Student: Which surface does this minibinder cover on its target, a SPOR domain-containing protein from Bacteroidota?

Target: MAKIAVKTYKEAVEATPDVKNCFQAGLSGLGTNSTKVNAVNTRLFNGSVNIDLCTATKYANENRWDYSFGYNDKAYFIEVHPANTSEVDVVIKKLQWLKNWLSSQAPELNKIKAQTPYYWIQSGKGAILPGSNQARKVAQAGIKPMPSLRLS

Starting binder: SMTLEEQLAKAQAQLANLLDSIDAYKENIPKLKDLLKKYEAQGNPEGNPLWRASLKMRKQYKANRKLDKIHAKEKKAEIKRLKALIKAAQ

Folding the sequences together gives this model.
Amino acid sequence: MAKIAVKTYKEAVEATPDVKNCFQAGLSGLGTNSTKVNAVNTRLFNGSVNIDLCTATKYANENRWDYSFGYNDKAYFIEVHPANTSEVDVVIKKLQWLKNWLSSQAPELNKIKAQTPYYWIQSGKGAILPGSNQARKVAQAGIKPMPSLRLS
Amino acid sequence: SMTLEEQLAKAQAQLANLLDSIDAYKENIPKLKDLLKKYEAQGNPEGNPLWRASLKMRKQYKANRKLDKIHAKEKKAEIKRLKALIKAAQ
Repeated sequence: MAKIAVKTYKEAVEATPDVKNCFQAGLSGLGTNSTKVNAVNTRLFNGSVNIDLCTATKYANENRWDYSFGYNDKAYFIEVHPANTSEVDVVIKKLQWLKNWLSSQAPELNKIKAQTPYYWIQSGKGAILPGSNQARKVAQAGIKPMPSLRLS
Repeated sequence: SMTLEEQLAKAQAQLANLLDSIDAYKENIPKLKDLLKKYEAQGNPEGNPLWRASLKMRKQYKANRKLDKIHAKEKKAEIKRLKALIKAAQ
């Protein structure tokens, strides 16, 4: 068994042609949305990428995902999006785009994704509450909705 | 590489995001309490996965709101400092 065969978060970003020039220190790639991600140990943040902005020219008419960041050299993928009833399908389409993009264009990022890598950061005042039809739909898609993300 | 004015604008937008998040928690924590009451009225709440999910979510929301309030206070101080630096540079 190979002892270390995977890249660091920065190396995985730099190995991904679509985003190699978009690496940002810490959570800077999230811009003003950096406040929606928190951690017990902020020194473990490995950098970030604005995927939407960085891939906009190449994939102009596609359902691009918003952001990625590294934490403890695992990749996380977050979408900041309103949690209205009609937006569930939009976020699921964005997740499908992300999964396809990871497998075809970003294999090194895909290799280092966290065990629970996909989060929907709900903007606005809405929430997806337990027992709702929306909660069942997002759970089946494998997305964790929340107003902000807190990493341990 | 950012100007003081760009730093201020970013900090102000970050504060607005924190305040919006705090407002979202303030609005939704009572809804989660209502769900807990609903499931408790059905009996056997600890055996109900929806009750357990609502309990966990409410605890997480309360903890996150507290943390967001701390960060908002820190961001307000940063904004005050940036405004003073901009005034001093004029």

Tutor: Its two helices cover a short target helix around Thr32 to Lys36, nearby Asn38, and loops around Lys125 to Gly131 and Pro147. All structures and binding outcomes here come from computation, not experiment.

Student: What does the binder swap p.Tyr25Leu do?

Tutor: Tyr25 rests on target Pro147 and hydrogen-bonds to Ser148. Predicted affinity decreases sharply, and no reliable pose emerges. Leucine lacks the ring and hydroxyl that probably suit this spot.

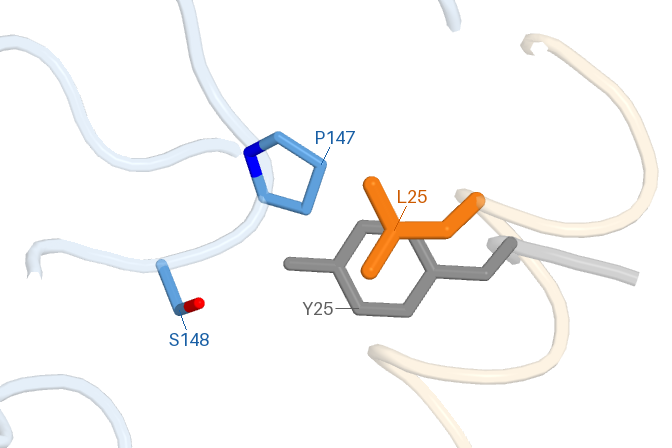
The p.Tyr25Leu swap beside Pro147 and Ser148, with the old side chain gray, the new one orange and target residues blue. Here and below, any dashes link polar atoms that lie close in one sampled model; only those that persist from model to model count as bonds in the text.

Student: And p.Gln14Leu, p.Ser21Lys and p.Leu32Tyr together?

Tutor: Gln14 hydrogen-bonds to target Ser34 and touches Thr35, Ser21 grazes Pro147, and Leu32 meets Leu129. Computed binding goes far down. The placement is uncertain, and no single swap can be blamed.

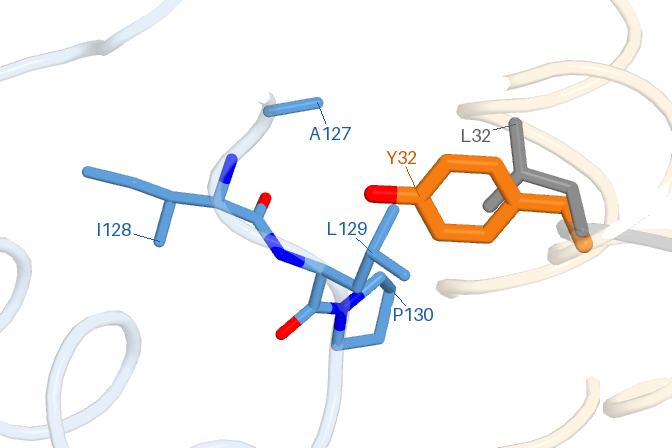
An overlay of p.Leu32Tyr beside target Ala127 to Pro130.

Student: What about p.Ala13His, p.Ala24Tyr and p.Asn28Leu?

Tutor: Ala13 touches target Thr32, Ala24 brushes Gly124 and Lys125, and Asn28 bonds to the Lys125 backbone and touches Ala127. The modelled interface deteriorates badly, leaving no dependable pose. Added bulk or the lost amide could be responsible.

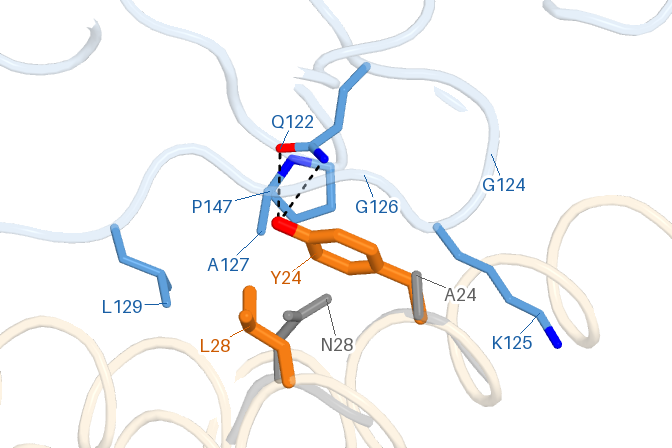
The p.Ala24Tyr and p.Asn28Leu swaps near target Gly124 to Ala127 and Pro147.

Student: How does p.Gln14Asp fare alone?

Tutor: It replaces the glutamine against target Ser34 and Thr35, and is predicted to impair binding greatly. The mutant has no convincing pose. Aspartate is shorter, charged and unable to donate a hydrogen bond, any of which might matter.

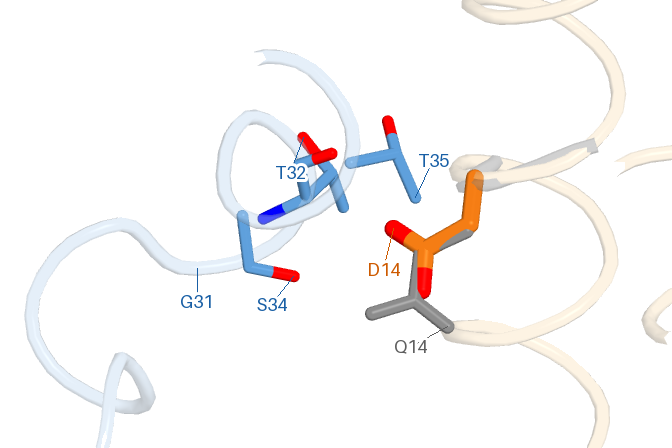
An overlay of p.Gln14Asp beside target Thr32, Ser34 and Thr35.

Student: What happens with p.Lys10Phe and p.His71Asn?

Tutor: Lys10 has no lasting contact, while His71 hydrogen-bonds to target Asn38. Predicted affinity increases greatly, making this the best design so far. Phe10 lies against target Gly31 and Thr32, and Asn71 keeps the Asn38 bond. Binder Asp20 also gains a salt bridge to target Lys36 and contacts with Ser123 and Gly124. The ring plausibly covers exposed surface, though neither swap is isolated.

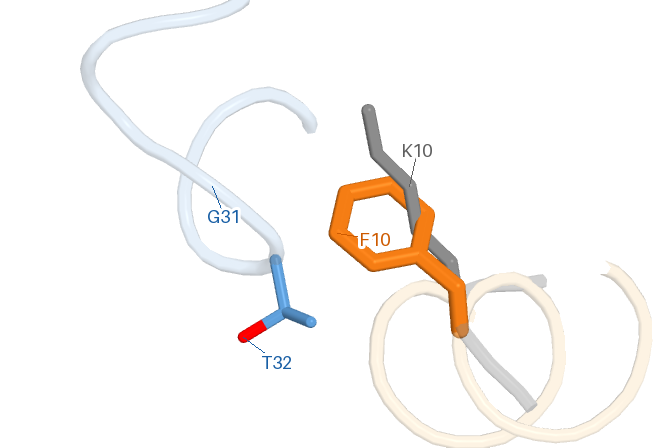
The p.Lys10Phe swap beside target Gly31 and Thr32.

Student: Keeping both, what does p.Asn28Gln do?

Tutor: In this design, Asn28 only skims target Gln122 and Lys125 to Ala127. Computed binding goes up, so the swap stays. Gln28 bonds to the target's Gly126 backbone and packs against Ala127, probably thanks to its longer reach. Binder Glu27 also gains a bond to Gly126, and Tyr61 gains contacts with target Pro145 and Met146.

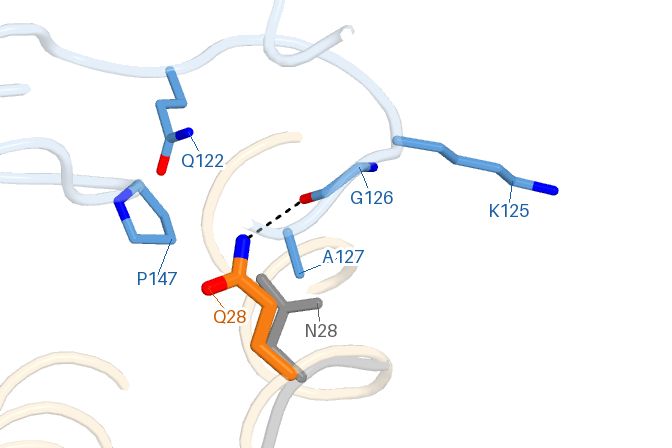
The p.Asn28Gln swap near target Gln122, Gly126 and Ala127.

Student: And p.Gln14Ser with p.Gln28Ser?

Tutor: Gln14 engages target Thr32, Ser34 and Thr35, and Gln28 holds Gly126 and Ala127. The modelled interface deteriorates severely. The binder shifts, Ser14 hardly reaches Thr32, and Ser28 has no stable partner. Serine seems too short at one or both positions.

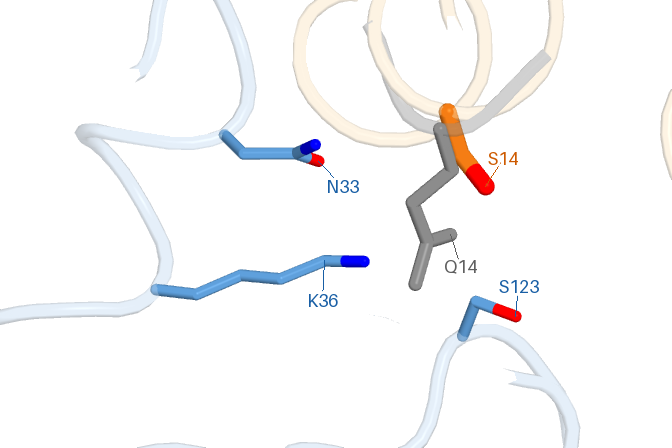
An overlay of p.Gln14Ser with target Asn33, Lys36 and Ser123.

Student: What of p.Ala24Gly, p.Tyr61Phe and p.Leu67His?

Tutor: Ala24 touches target Pro147, Tyr61 bonds to the Pro145 backbone and covers Met146 and Pro147, and Leu67 meets Asn38 and Arg150. The mutant is predicted to improve binding and becomes the best design so far. Phe61 keeps the packing without the bond, His67 stays on Arg150, and Gly24 recedes from Pro147, which binder Gln28 now reaches. Binder Asn64 and Asn71 lose hydrogen bonds, so the contacts don't readily explain the gain.

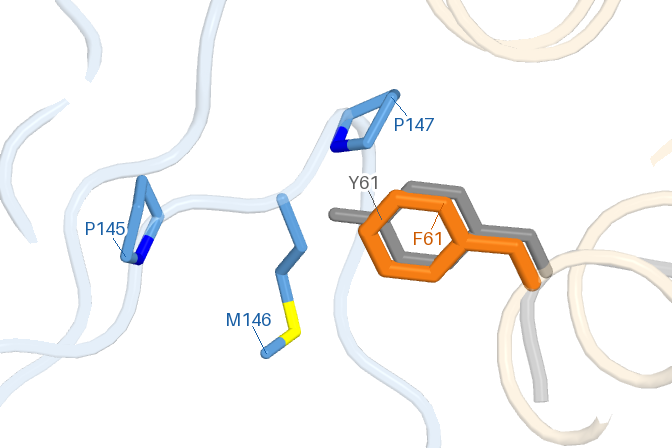
The p.Tyr61Phe swap beside target Pro145, Met146 and Pro147.

Student: From there, what about p.Asp20Asn?

Tutor: Asp20 forms a salt bridge with target Lys36, touches Ser123 and bonds to the Gly124 backbone. Predicted affinity decreases steeply. Asn20 only brushes the loop, and binder Asn17 and Ser21 lose their bonds to Lys36. Since the size hardly changes, the negative charge probably organizes this network.

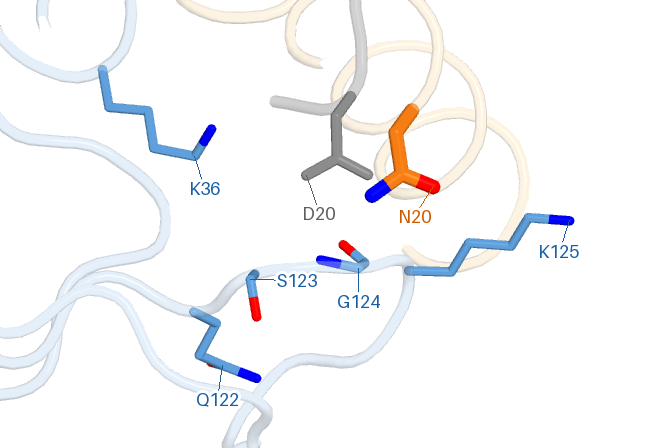
The p.Asp20Asn swap near target Lys36, Ser123 and Gly124.

Student: And p.Gln14Lys, p.Gln28Glu and p.Tyr39Arg?

Tutor: Gln14 sits on the target helix, Gln28 now bonds to Gln122 as well as Gly126, and Tyr39 bonds to the Pro130 backbone. Computed binding goes down heavily. The pose moves, Lys14 and Arg39 find no steady partners, and Glu28 keeps only Gly126. These sites may prefer neutral side chains, but the effects can't be separated.

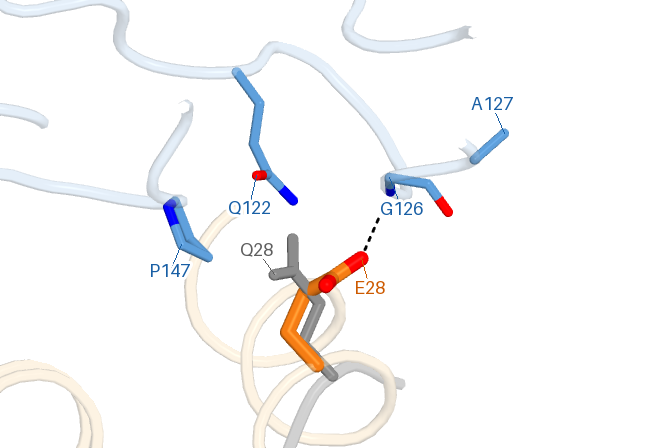
The p.Gln28Glu swap near target Gln122, Gly126, Ala127 and Pro147.

Student: What does p.Glu27Gln do?

Tutor: Glu27 lies along target Lys125 and Gly126, bonding to the latter's backbone. The swap is predicted to impair binding severely. Gln27 disengages, and binder Gln28 loses its own bond to Gly126. A looser hold on this loop may explain it.

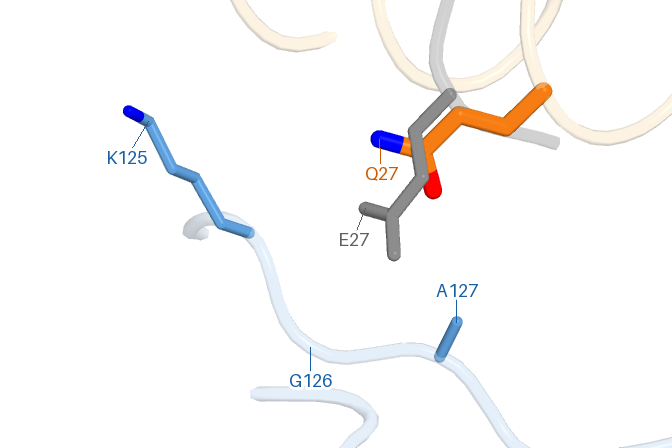
The p.Glu27Gln swap beside target Lys125 to Ala127.

Student: How about p.Glu27Leu, p.Phe61Gln and p.Asp68Val?

Tutor: Glu27 holds that loop, Phe61 covers target Met146 and Pro147, and Asp68 hydrogen-bonds to Asn38 and Ser148. The modelled interface deteriorates drastically, with no trustworthy pose. Separate patches change at once, so the cause is unclear.

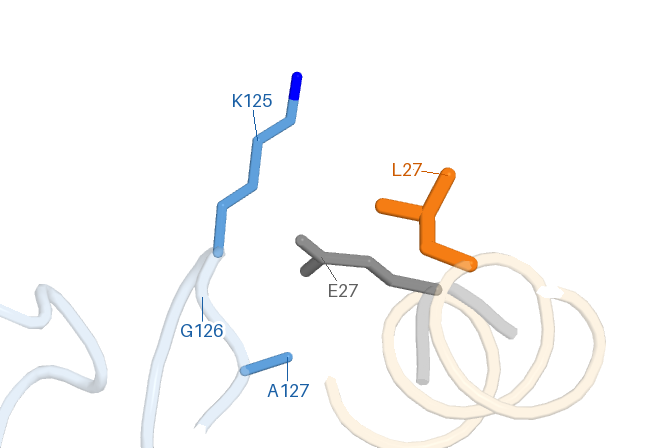
An overlay of p.Glu27Leu beside target Lys125 to Ala127.

Student: And p.Glu27Trp alone?

Tutor: Again the glutamate on target Lys125 and Gly126 goes. Predicted affinity is about unchanged, and Glu27 is retained. Trp27 packs against those same residues without the hydrogen bond. Its broad ring may compensate where glutamine cannot, so negative charge isn't essential here.

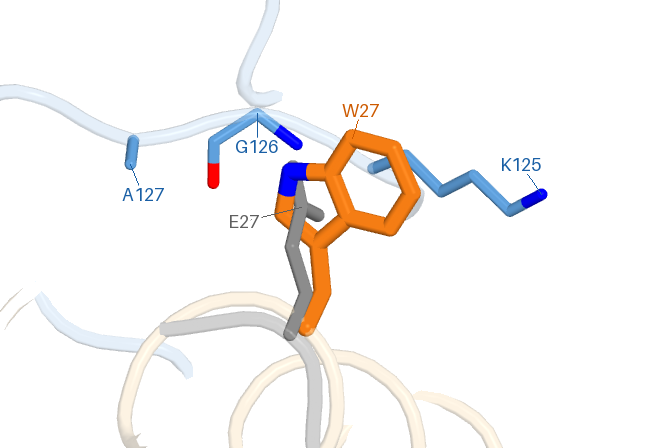
The p.Glu27Trp swap beside target Lys125 to Ala127.

Student: What about p.Leu18Val, p.Ala53Leu and p.Asp68Leu?

Tutor: Leu18 rests on target Thr35, Ala53 on Pro130, and Asp68 bonds to Asn38 and Ser148. Computed binding goes far down. The binder docks differently: Leu53 meets target Cys22 and Cys54, Val18 grazes Thr35, and Leu68 skims the area around Thr32. Crowding at Pro130 or lost polar bonds could contribute.

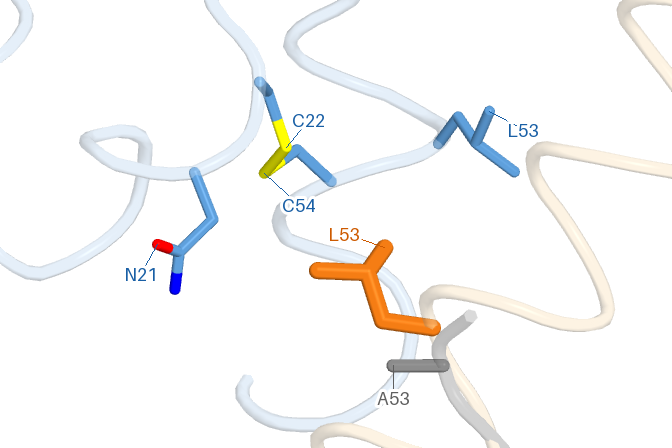
An overlay of p.Ala53Leu with target Asn21, Cys22, Leu53 and Cys54.

Student: And p.Ala13Asp, p.Asp20Thr and p.Asp68Glu?

Tutor: Ala13 touches target Thr32, Asp20 pairs with Lys36, and Asp68 links Asn38 and Ser148. Predicted affinity decreases markedly. Asp13 still touches Thr32, Glu68 bonds to Asn38 but merely touches Ser148, and Thr20 loses the salt bridge. That loss is the likeliest cause, given the result with asparagine.

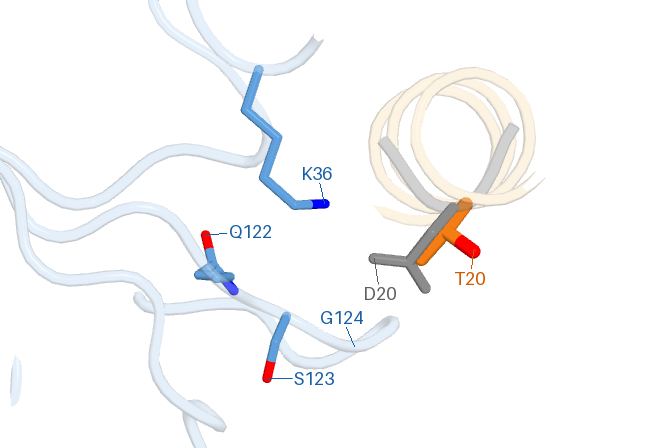
The p.Asp20Thr swap near target Lys36, Ser123 and Gly124.

Student: What do p.Glu27Asp and p.His67Phe do?

Tutor: Glu27 contacts target Lys125 and Gly126, and His67 lies on Arg150. Computed binding holds roughly level, so neither swap is kept. Asp27 preserves the Gly126 bond and Phe67 the Arg150 packing, suggesting that each can stand in.

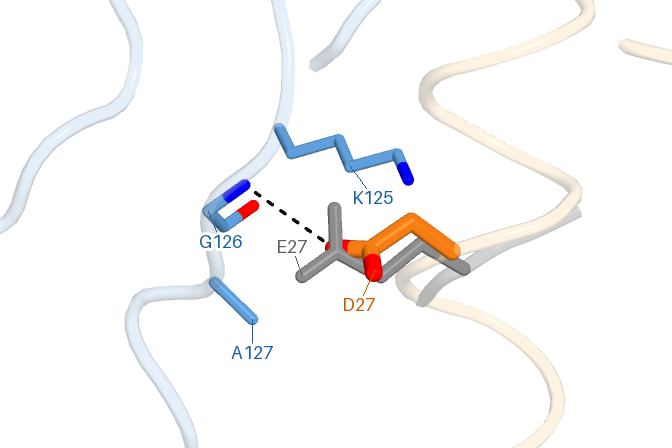
The p.Glu27Asp swap beside target Lys125 to Ala127.

Student: Which design is best overall?

Tutor: The one carrying p.Lys10Phe, p.Ala24Gly, p.Asn28Gln, p.Tyr61Phe, p.Leu67His and p.His71Asn. Its predicted binding is far better than the start's, and its interface is modelled with confidence.

Final binder: SMTLEEQLAFAQAQLANLLDSIDGYKEQIPKLKDLLKKYEAQGNPEGNPLWRASLKMRKQFKANRKHDKINAKEKKAEIKRLKALIKAAQ

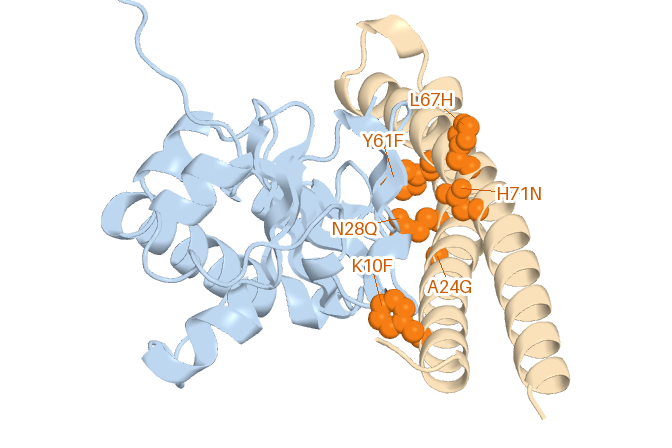
The final complex, with the target pale blue, the binder pale orange and changed side chains as orange spheres.

Student: So what does this target want from a binder?

Tutor: Single swaps give the firmest lessons. The predictions favor binder Gln14 against target Ser34 and Thr35, negatively charged Asp20 at Lys36, Tyr25 on Pro147 and Ser148, and Gln28 reaching the Gly126 backbone. Binder position 27 accepts an acid or tryptophan along Lys125 and Gly126.

With less certainty, they favor rings at binder positions 10, 61 and 67, covering target Thr32, Pro147 and Arg150 respectively. They also favor Asp68 between target Asn38 and Ser148, and nonpolar side chains, including small Ala53, around Pro130. They argue against neutralizing Asp20, shortening Gln14 or Gln28, trading Tyr25 for leucine, or putting glutamine at position 27.